Designing a helical minibinder against archaeal Rrp4

The site on the archaeal exosome complex component Rrp4 poses a problem of mixed chemistry. Nonpolar side chains on its strands and helices lie among acidic and basic ones, so a binder has to cover greasy surface while accommodating charges of both signs.

The target sequence is: MRRLVIPGELITERSVKLGGGVIAEDGGVHASTLGLLDEREGYVRVIPLSGRYNPKEGDFVIGVVSEAQNTYWVLDIRSPYRSILPGSEFHRELRGNERLRDLLPVGSAVYARIKEVTKTKGVFTTLRWRGTRVLNEGYLLDVSPSKIPRIIGKKDSMINVLRKEGGCKIIAGHNGVVWIEGSPERTAIIIEAIRYIEENSHRGGLTDHIKEMITQKRSEI

The starting design, a minibinder of two helices joined by a loop, is: MSLKEKERKIIEKSYDWILDWFEYKREIVESSSDSSDKEEKLKKIDEKEKQIKKVFKKRLKKADQ

Folding the sequences together gives this model.
Amino acid sequence: MRRLVIPGELITERSVKLGGGVIAEDGGVHASTLGLLDEREGYVRVIPLSGRYNPKEGDFVIGVVSEAQNTYWVLDIRSPYRSILPGSEFHRELRGNERLRDLLPVGSAVYARIKEVTKTKGVFTTLRWRGTRVLNEGYLLDVSPSKIPRIIGKKDSMINVLRKEGGCKIIAGHNGVVWIEGSPERTAIIIEAIRYIEENSHRGGLTDHIKEMITQKRSEI
Amino acid sequence: MSLKEKERKIIEKSYDWILDWFEYKREIVESSSDSSDKEEKLKKIDEKEKQIKKVFKKRLKKADQ
């Protein structure tokens, strides 16, 4: 069971590897954000209570199924608000006795469009829009939603360099989730490139630098 | 900071990034009320994580040289 922690709270005095939401201070590891403590052997992090993504109608997001109910799925889209994928919005007509949990089990990933955000912050999504689909296989990353425009680049310039030079399928959701499908070796290089972009988003000439970086890293495989 | 040190830090942070994703995915599956294929789903998650961890560990060893 995970417990709630608040900023500044001491988590442990042990030497552990640090994930997100924690900082090392004199004599211990402290929470740096409000959230749920996630402790494992030799590793700690804090999972924020809410995601950083603010849903907007028309956005394309990558969501992970967290619940499969009788007539809808709940998607985690890294938002403070609950997101719903109605069964009627699946990419095809449902057959007689099909159960939603068998079609998209918990843990499944989808690339979905936000169809509506209500005044009460109900978020409704669809897989019945061009380009939406179920994401099988591959790896997901959480990046800051504010960095997604830099990862995509003007007229897809950066993401196309990542795809072409990296040799992977890549989809970037407006919600800060990125999907990568390729060999583990190629995927690792892409993750490193995306990490570099996130940390160096203000630099000029970044696209050319990323192209050179991926070329160099792939030659070393 | 040297170029070699910068490269090693990027690889290390990237490794931590992907580990966080796999732990998140396991939590989603483990918290599910549907137990019919939970063990098999968790096994597939573990196998996939093992593949990418091996790659990052190799890349970290090279960066430390």
């Amino acid at each position: 069971m995970r417990r709630l922690v608040i900023p500044g709270e001491l988590i442990t005095e042990r030497s552990v590897k640090l994930g997100g939401g924690v900082i090392a201070e004199d004599g211990g590891v402290h929470a740096s954000t409000l959230g749920l403590l996630d402790e494992r052997e030799g590793y700690v992090r804090v999972i924020p209570l809410s995601g950083r993504y603010n849903p907007k109608e028309g956005d394309f997001v990558i969501g992970v199924v967290s619940e499969a109910q009788n007539t809808y799925w709940v998607l985690d889209i890294r938002s403070p608000y609950r997101s719903i994928l109605p069964g009627s919005e699946f990419h095809r007509e449902l057959r007689g006795n099909e159960r939603l949990r068998d079609l998209l089990p918990v843990g499944s990933a989808v690339y979905a469009r936000i169809k509506e955000v209500t005044k009460t912050k109900g978020v409704f999504t669809t897989l019945r829009w061009r380009g939406t689909r179920v994401l099988n296989e591959g790896y997901l990353l959480d990046v800051s939603p504010s960095k997604i425009p830099r990862i995509i680049g003007k007229k897809d310039s950066m993401i196309n360099v990542l795809r072409k030079e990296g040799g992977c399928k890549i989809i970037a959701g407006h919600n800060g989730v990125v999907w990568i499908e390729g060999s583990p070796e190629r995927t690792a290089i892409i993750i490193e490139a995306i990490r570099y972009i996130e940390e160096n988003s203000h630099r000029g000439g970044l696209t050319d630098h990323i192209k050179e970086m991926i070329t160099q890293k792939r030659s070393e495989i | 900071m040297s170029l070699k040190e910068k490269e090693r830090k990027i690889i290390e942070k990237s490794y931590d990034w992907i580990l966080d994703w796999f732990e998140y995915k396991r939590e989603i599956v483990e918290s599910s009320s549907d137990s019919s294929d939970k063990e098999e789903k968790l096994k597939k998650i573990d196998e996939k994580e093992k593949q990418i961890k091996k790659v990052f560990k190799k890349r970290l060893k090279k960066a430390d040289q």

All structures and effects here come from computation, not experiment. Each variant mutates the best binder so far, the incumbent, and is compared with it.

Glu7→Ile with Arg59→Ile is a large predicted loss for binding. In the start, binder Glu7 on the first helix forms a salt bridge with target Lys217, and binder Arg59 on the second forms one with target Glu192. Isoleucine can supply neither, which may be why the variant has no reliable pose.

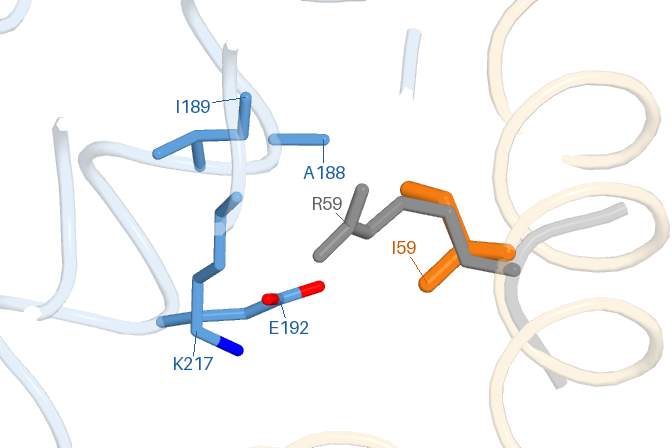
Arg59→Ile overlaid on the earlier pose near target Glu192 and Lys217, with the old side chain gray, the new one orange and target residues blue. The close-ups each come from a single predicted structure, whose polar contacts are dashed; the description keeps to bonds found in a majority of the models.

Here is what Lys41→Glu with Phe56→Tyr does in the model: it lowers affinity. Binder position 41 only grazes the target before and after. Binder Phe56 rests on target Ala188, Ile191 and Glu192, whereas tyrosine hydrogen-bonds to the Ala188 backbone and lets go of the other two. The new bond may not repay the lost packing, though the charge reversal at 41 could also contribute.

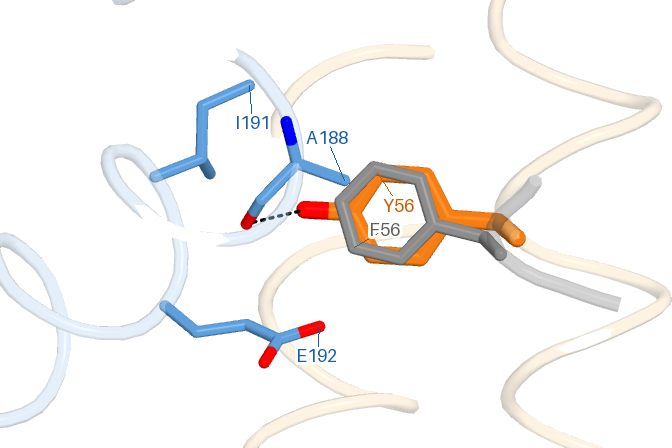
Phe56→Tyr beside target Ala188, Ile191 and Glu192.

Consider Lys48→Arg with Arg59→Met, which is expected to worsen binding sharply. Binder Lys48, on the second helix, pairs with target Glu137, hydrogen-bonds to the Gly138 backbone and lies against Tyr139. Arginine keeps that charge, but methionine cannot pair with target Glu192. No dependable pose emerges, so neither mutation can be singled out.

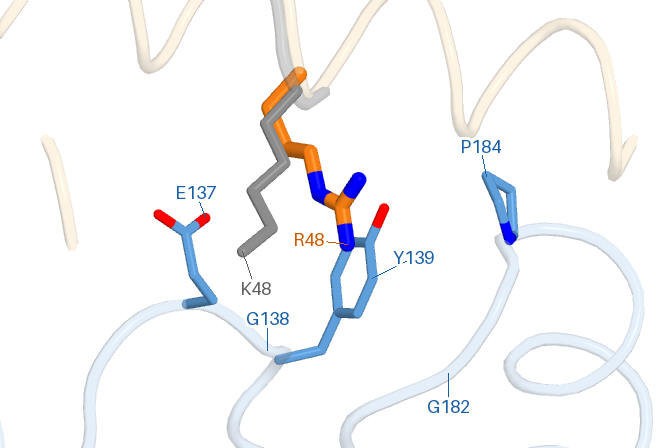
Lys48→Arg overlaid on the earlier pose near target Glu137, Gly138 and Tyr139.

The Glu7→Gln, Phe22→Leu variant may well bind far less tightly than the incumbent, by prediction. Leucine still meets target Tyr139, but neutral glutamine loses the bridge to target Lys217 and finds no lasting partner. Binder Ile52 and Phe56 also shed contacts. Both the lost charge pair and the loss of the aromatic ring are plausible causes.

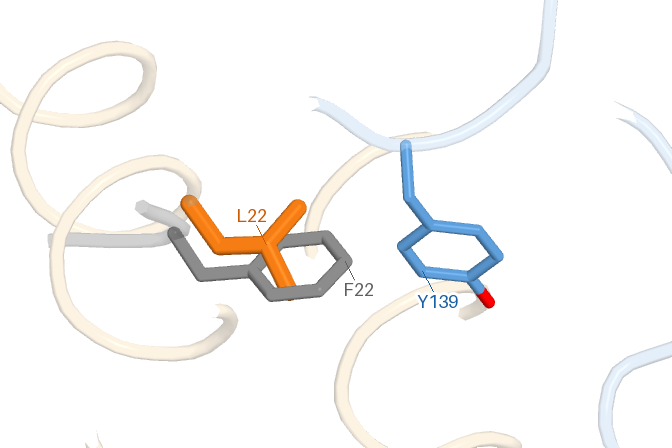
Phe22→Leu beside target Tyr139.

Ser14→Lys with Asp16→Arg is a large computed loss. Binder Ser14 fits against target Ile191 and Glu192, while binder Asp16 only brushes target Lys17. The variant cannot be placed with confidence. Lysine may be too long for the serine's space, and arginine brings a like charge toward target Lys17.

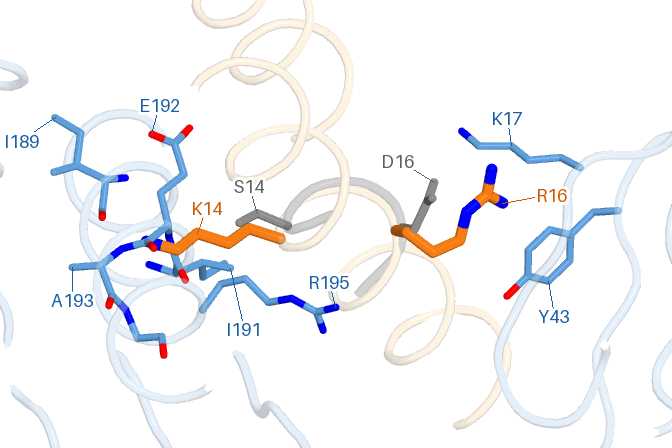
Ser14→Lys and Asp16→Arg overlaid on the earlier pose, with target Lys17, Ile191 and Glu192.

In the model, Lys25→Gln with Ser32→Ala raises affinity. Binder position 25 goes from skimming target Gly107 to making no stable contact. In the binder's loop, alanine sits on target Val106 as serine did, and its methyl group probably suits that nonpolar partner better. Binder Trp21 also gains packing with target Leu141 and Val177. Both mutations enter the incumbent.

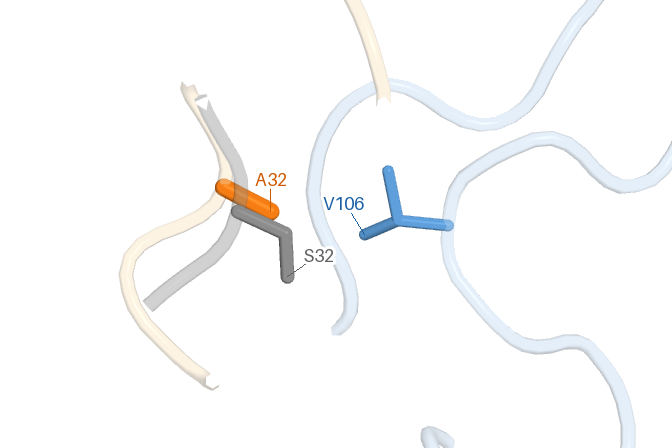
Ser32→Ala beside target Val106.

Consider Ile10→Leu with Ser35→Asp, which is predicted to improve binding. In the incumbent, binder Ile10 touches target Glu192 and Tyr196, and leucine keeps both while adding Arg195. Its more distant branch point may fit this helical surface better. Loop position 35 stays clear of the target, although an indirect effect is possible. Both mutations are carried forward.

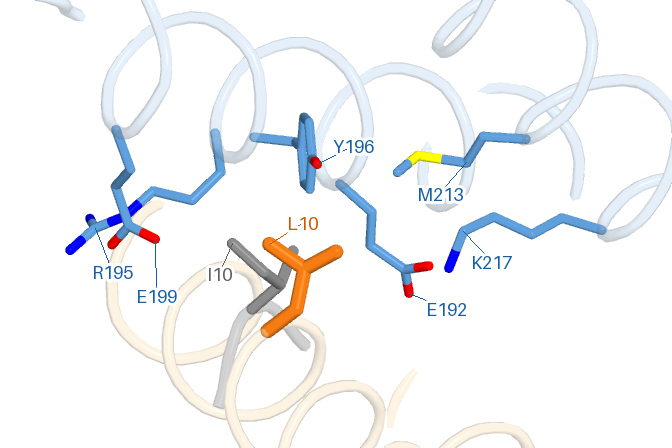
Ile10→Leu among target Glu192, Arg195 and Tyr196.

The Ile18→Gln, Val55→Gln variant is expected to bind much less tightly than the incumbent. Binder Ile18 covers target Ile191, and binder Val55 lies on target Pro184 and Glu185. With glutamines there, the model finds no convincing pose, perhaps because polar amides are poor replacements for these compact hydrocarbon contacts.

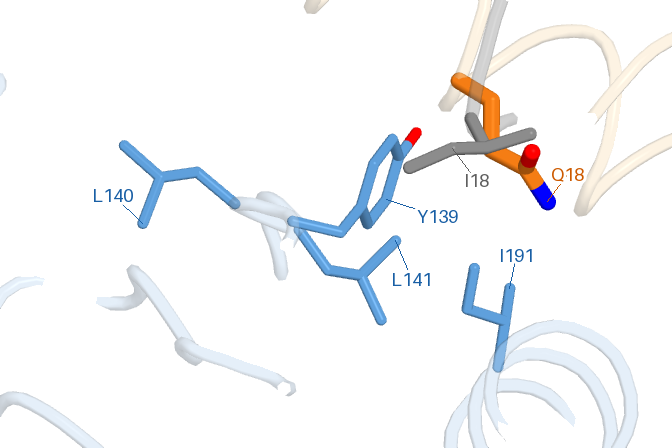
Ile18→Gln near target Tyr139, Leu141 and Ile191.

Trp21→Tyr with Asp34→Gln is a large predicted loss. Binder Trp21 spans target Val64, Leu140, Leu141, Asp142 and Val177, while the smaller tyrosine retains only Leu140. Glutamine also gives up the salt bridge from binder Asp34 to target Arg101. The shrunken footprint on the target's strands is a likely cause, though the two changes are not separated here.

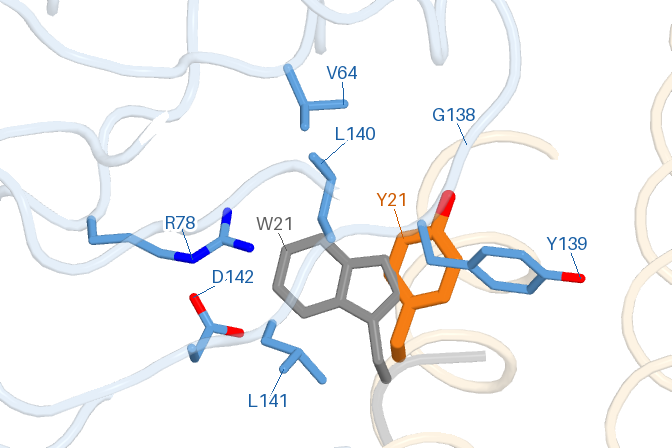
Trp21→Tyr near target Val64, Leu140, Leu141 and Asp142.

Here is the computed effect of Trp17→Ala: it raises affinity. Binder Trp17 contacts target Leu141, Asp142, Val143, Ile191, Ile194, Arg195 and Glu198, with a hydrogen bond to the Asp142 backbone. Alanine merely grazes Leu141 and Arg195, so these contacts do not explain the gain. Removing the ring may let the helices settle, since binder Ile18 now reaches target Tyr139 and binder Lys41 bonds to the target's Val106 backbone. Ala17 joins the incumbent.

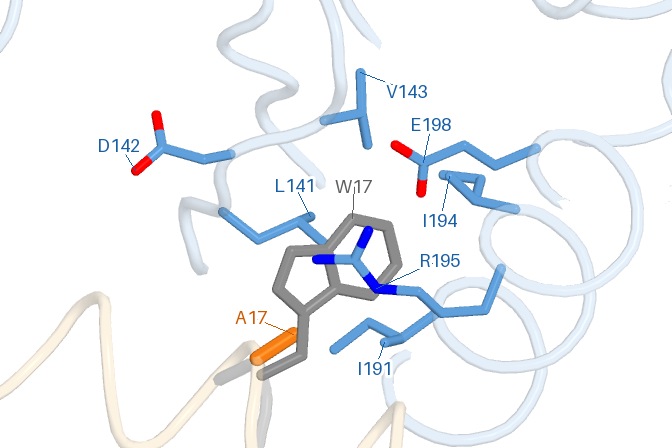
Trp17→Ala near target Leu141, Asp142, Ile191 and Arg195.

Consider Lys13→Arg with Asp34→Gly, which is predicted to leave binding about the same. Arginine preserves the salt bridge from binder position 13 to target Glu199, though with less packing. Glycine drops the bridge to target Arg101, suggesting that this pair is dispensable and that Trp21 accounts for the earlier loss. The incumbent stays.

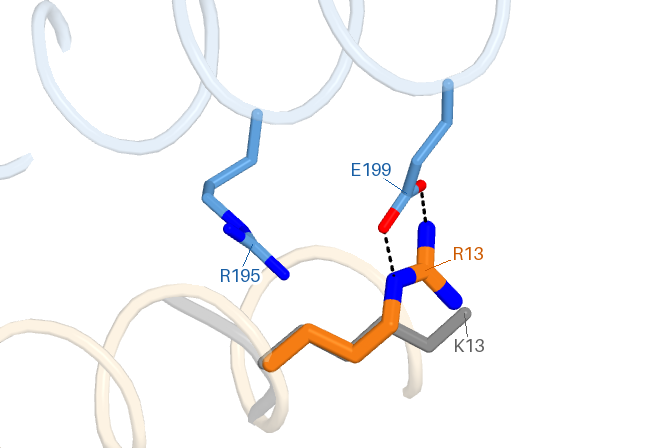
Lys13→Arg beside target Arg195 and Glu199.

The Glu7→Trp, Ile18→Thr variant may well bind less tightly than the incumbent, according to the model. Tryptophan trades the salt bridge with target Lys217 for packing against it and Met213. Threonine loses target Tyr139 and scarcely reaches Ile191. The added aromatic surface apparently fails to offset the other changes.

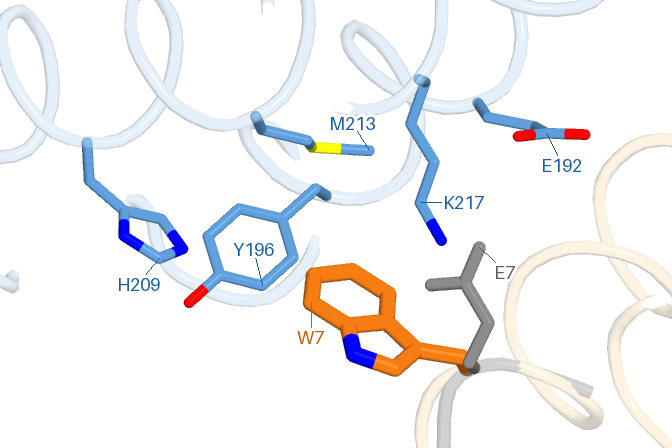
Glu7→Trp near target Met213 and Lys217.

Lys62→Arg is roughly binding-neutral in prediction. Near the end of the binder's second helix, both residues hydrogen-bond to the backbone of target Glu220. Arginine adds some packing there to no evident benefit, so the incumbent keeps lysine.

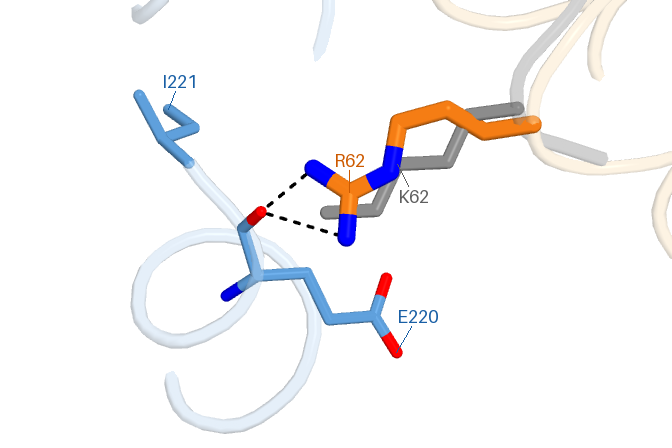
Lys62→Arg beside target Glu220 and Ile221.

In the model, Leu10→Ile with Val55→Lys lowers affinity greatly. The pose shifts: binder position 10 leaves target Glu192, Arg195 and Tyr196, and position 55 leaves target Pro184 and Glu185. Isoleucine at 10 is compatible with the starting pose, so suspicion falls mainly on the long, charged lysine, despite the nearby target glutamate.

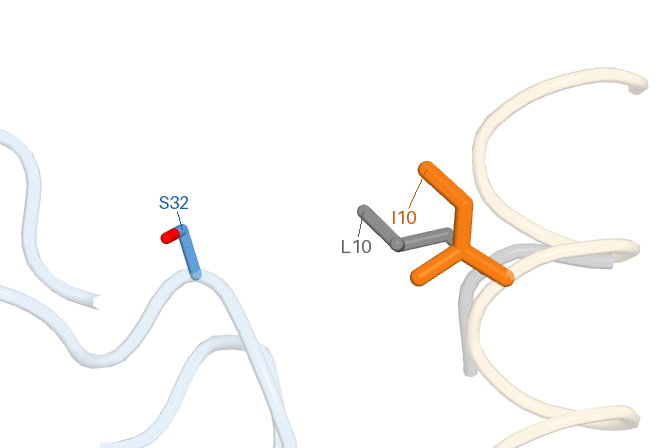
Leu10→Ile, with the old binder overlaid on the new pose and target Ser32 drawn.

Consider Lys48→Arg with Arg59→Tyr, which is expected to worsen binding severely. Binder Arg48 keeps the hydrogen bond to target Gly138 and gains a salt bridge with Glu137. Tyrosine lies on target Ala188 and Ile189 but abandons the bridge to Glu192. Every replacement of binder Arg59 accompanies a large loss, which implicates that charge, although none is tested alone.

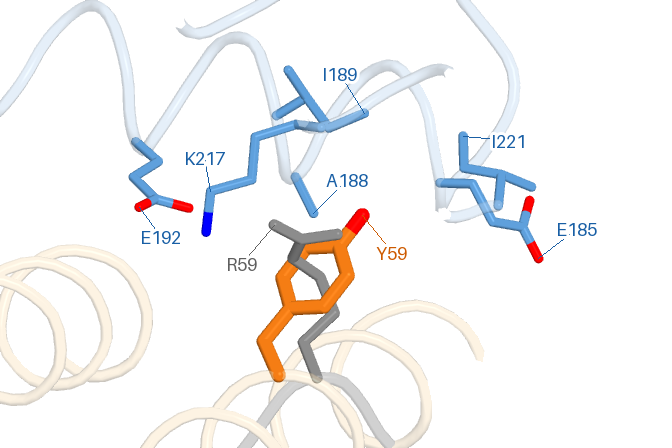
Arg59→Tyr near target Ala188, Ile189 and Glu192.

Taken alone, the Ile28→Val variant is predicted to bind about as tightly as the incumbent. The shorter side chain only brushes target Val64 and Ser66, where isoleucine packs, while binder Tyr24 picks up Val64 and perhaps compensates. Isoleucine stays.

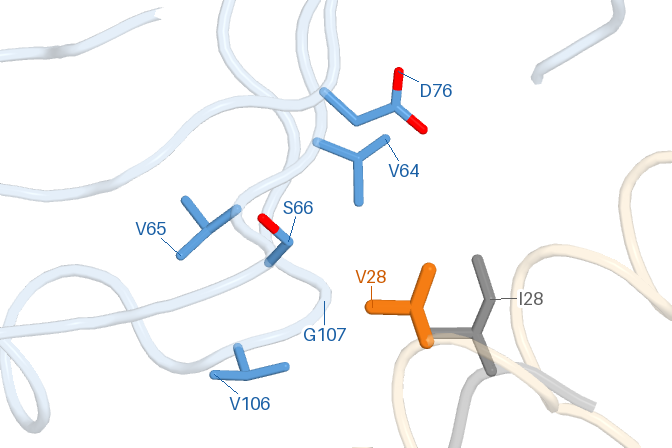
Ile28→Val near target Val64, Ser66 and Val106.

The best design overall carries Ile10→Leu, Trp17→Ala, Lys25→Gln, Ser32→Ala and Ser35→Asp. It has a confidently modelled interface and is predicted to bind far better than the start.

Its sequence is: MSLKEKERKLIEKSYDAILDWFEYQREIVESASDDSDKEEKLKKIDEKEKQIKKVFKKRLKKADQ

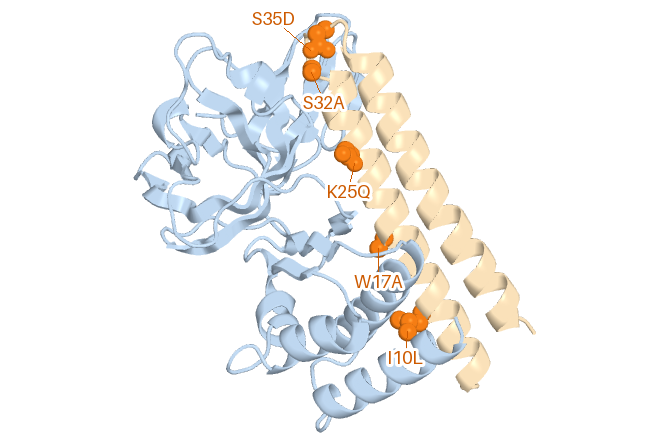
The final complex, with the target pale blue, the binder pale orange and side chains that differ from the start as orange spheres.

The predictions favor a binder with nonpolar side chains sized to their sites: Trp21 across the target's strands, Ile18 and Phe56 on target Ile191, Phe22 and Ile52 on target Tyr139, Val55 on target Pro184, and Leu10 on target Tyr196. They favor small residues at binder positions 14, 17 and 32, and retention of the salt bridges from binder Glu7 to target Lys217 and from binder Arg59 to target Glu192. Binder positions 13 and 62 appear to accept either lysine or arginine, 28 tolerates valine, and 34 seems not to need its charge.

The changes to avoid, on these predictions, are polar residues at binder positions 18 and 55, a smaller ring at 21, bulk at 14 or 17, and neutral replacements at 7 and 59. Most of this rests on paired mutations. The clearest single result, at position 17, shows that a side chain can make many contacts and still hold back predicted binding.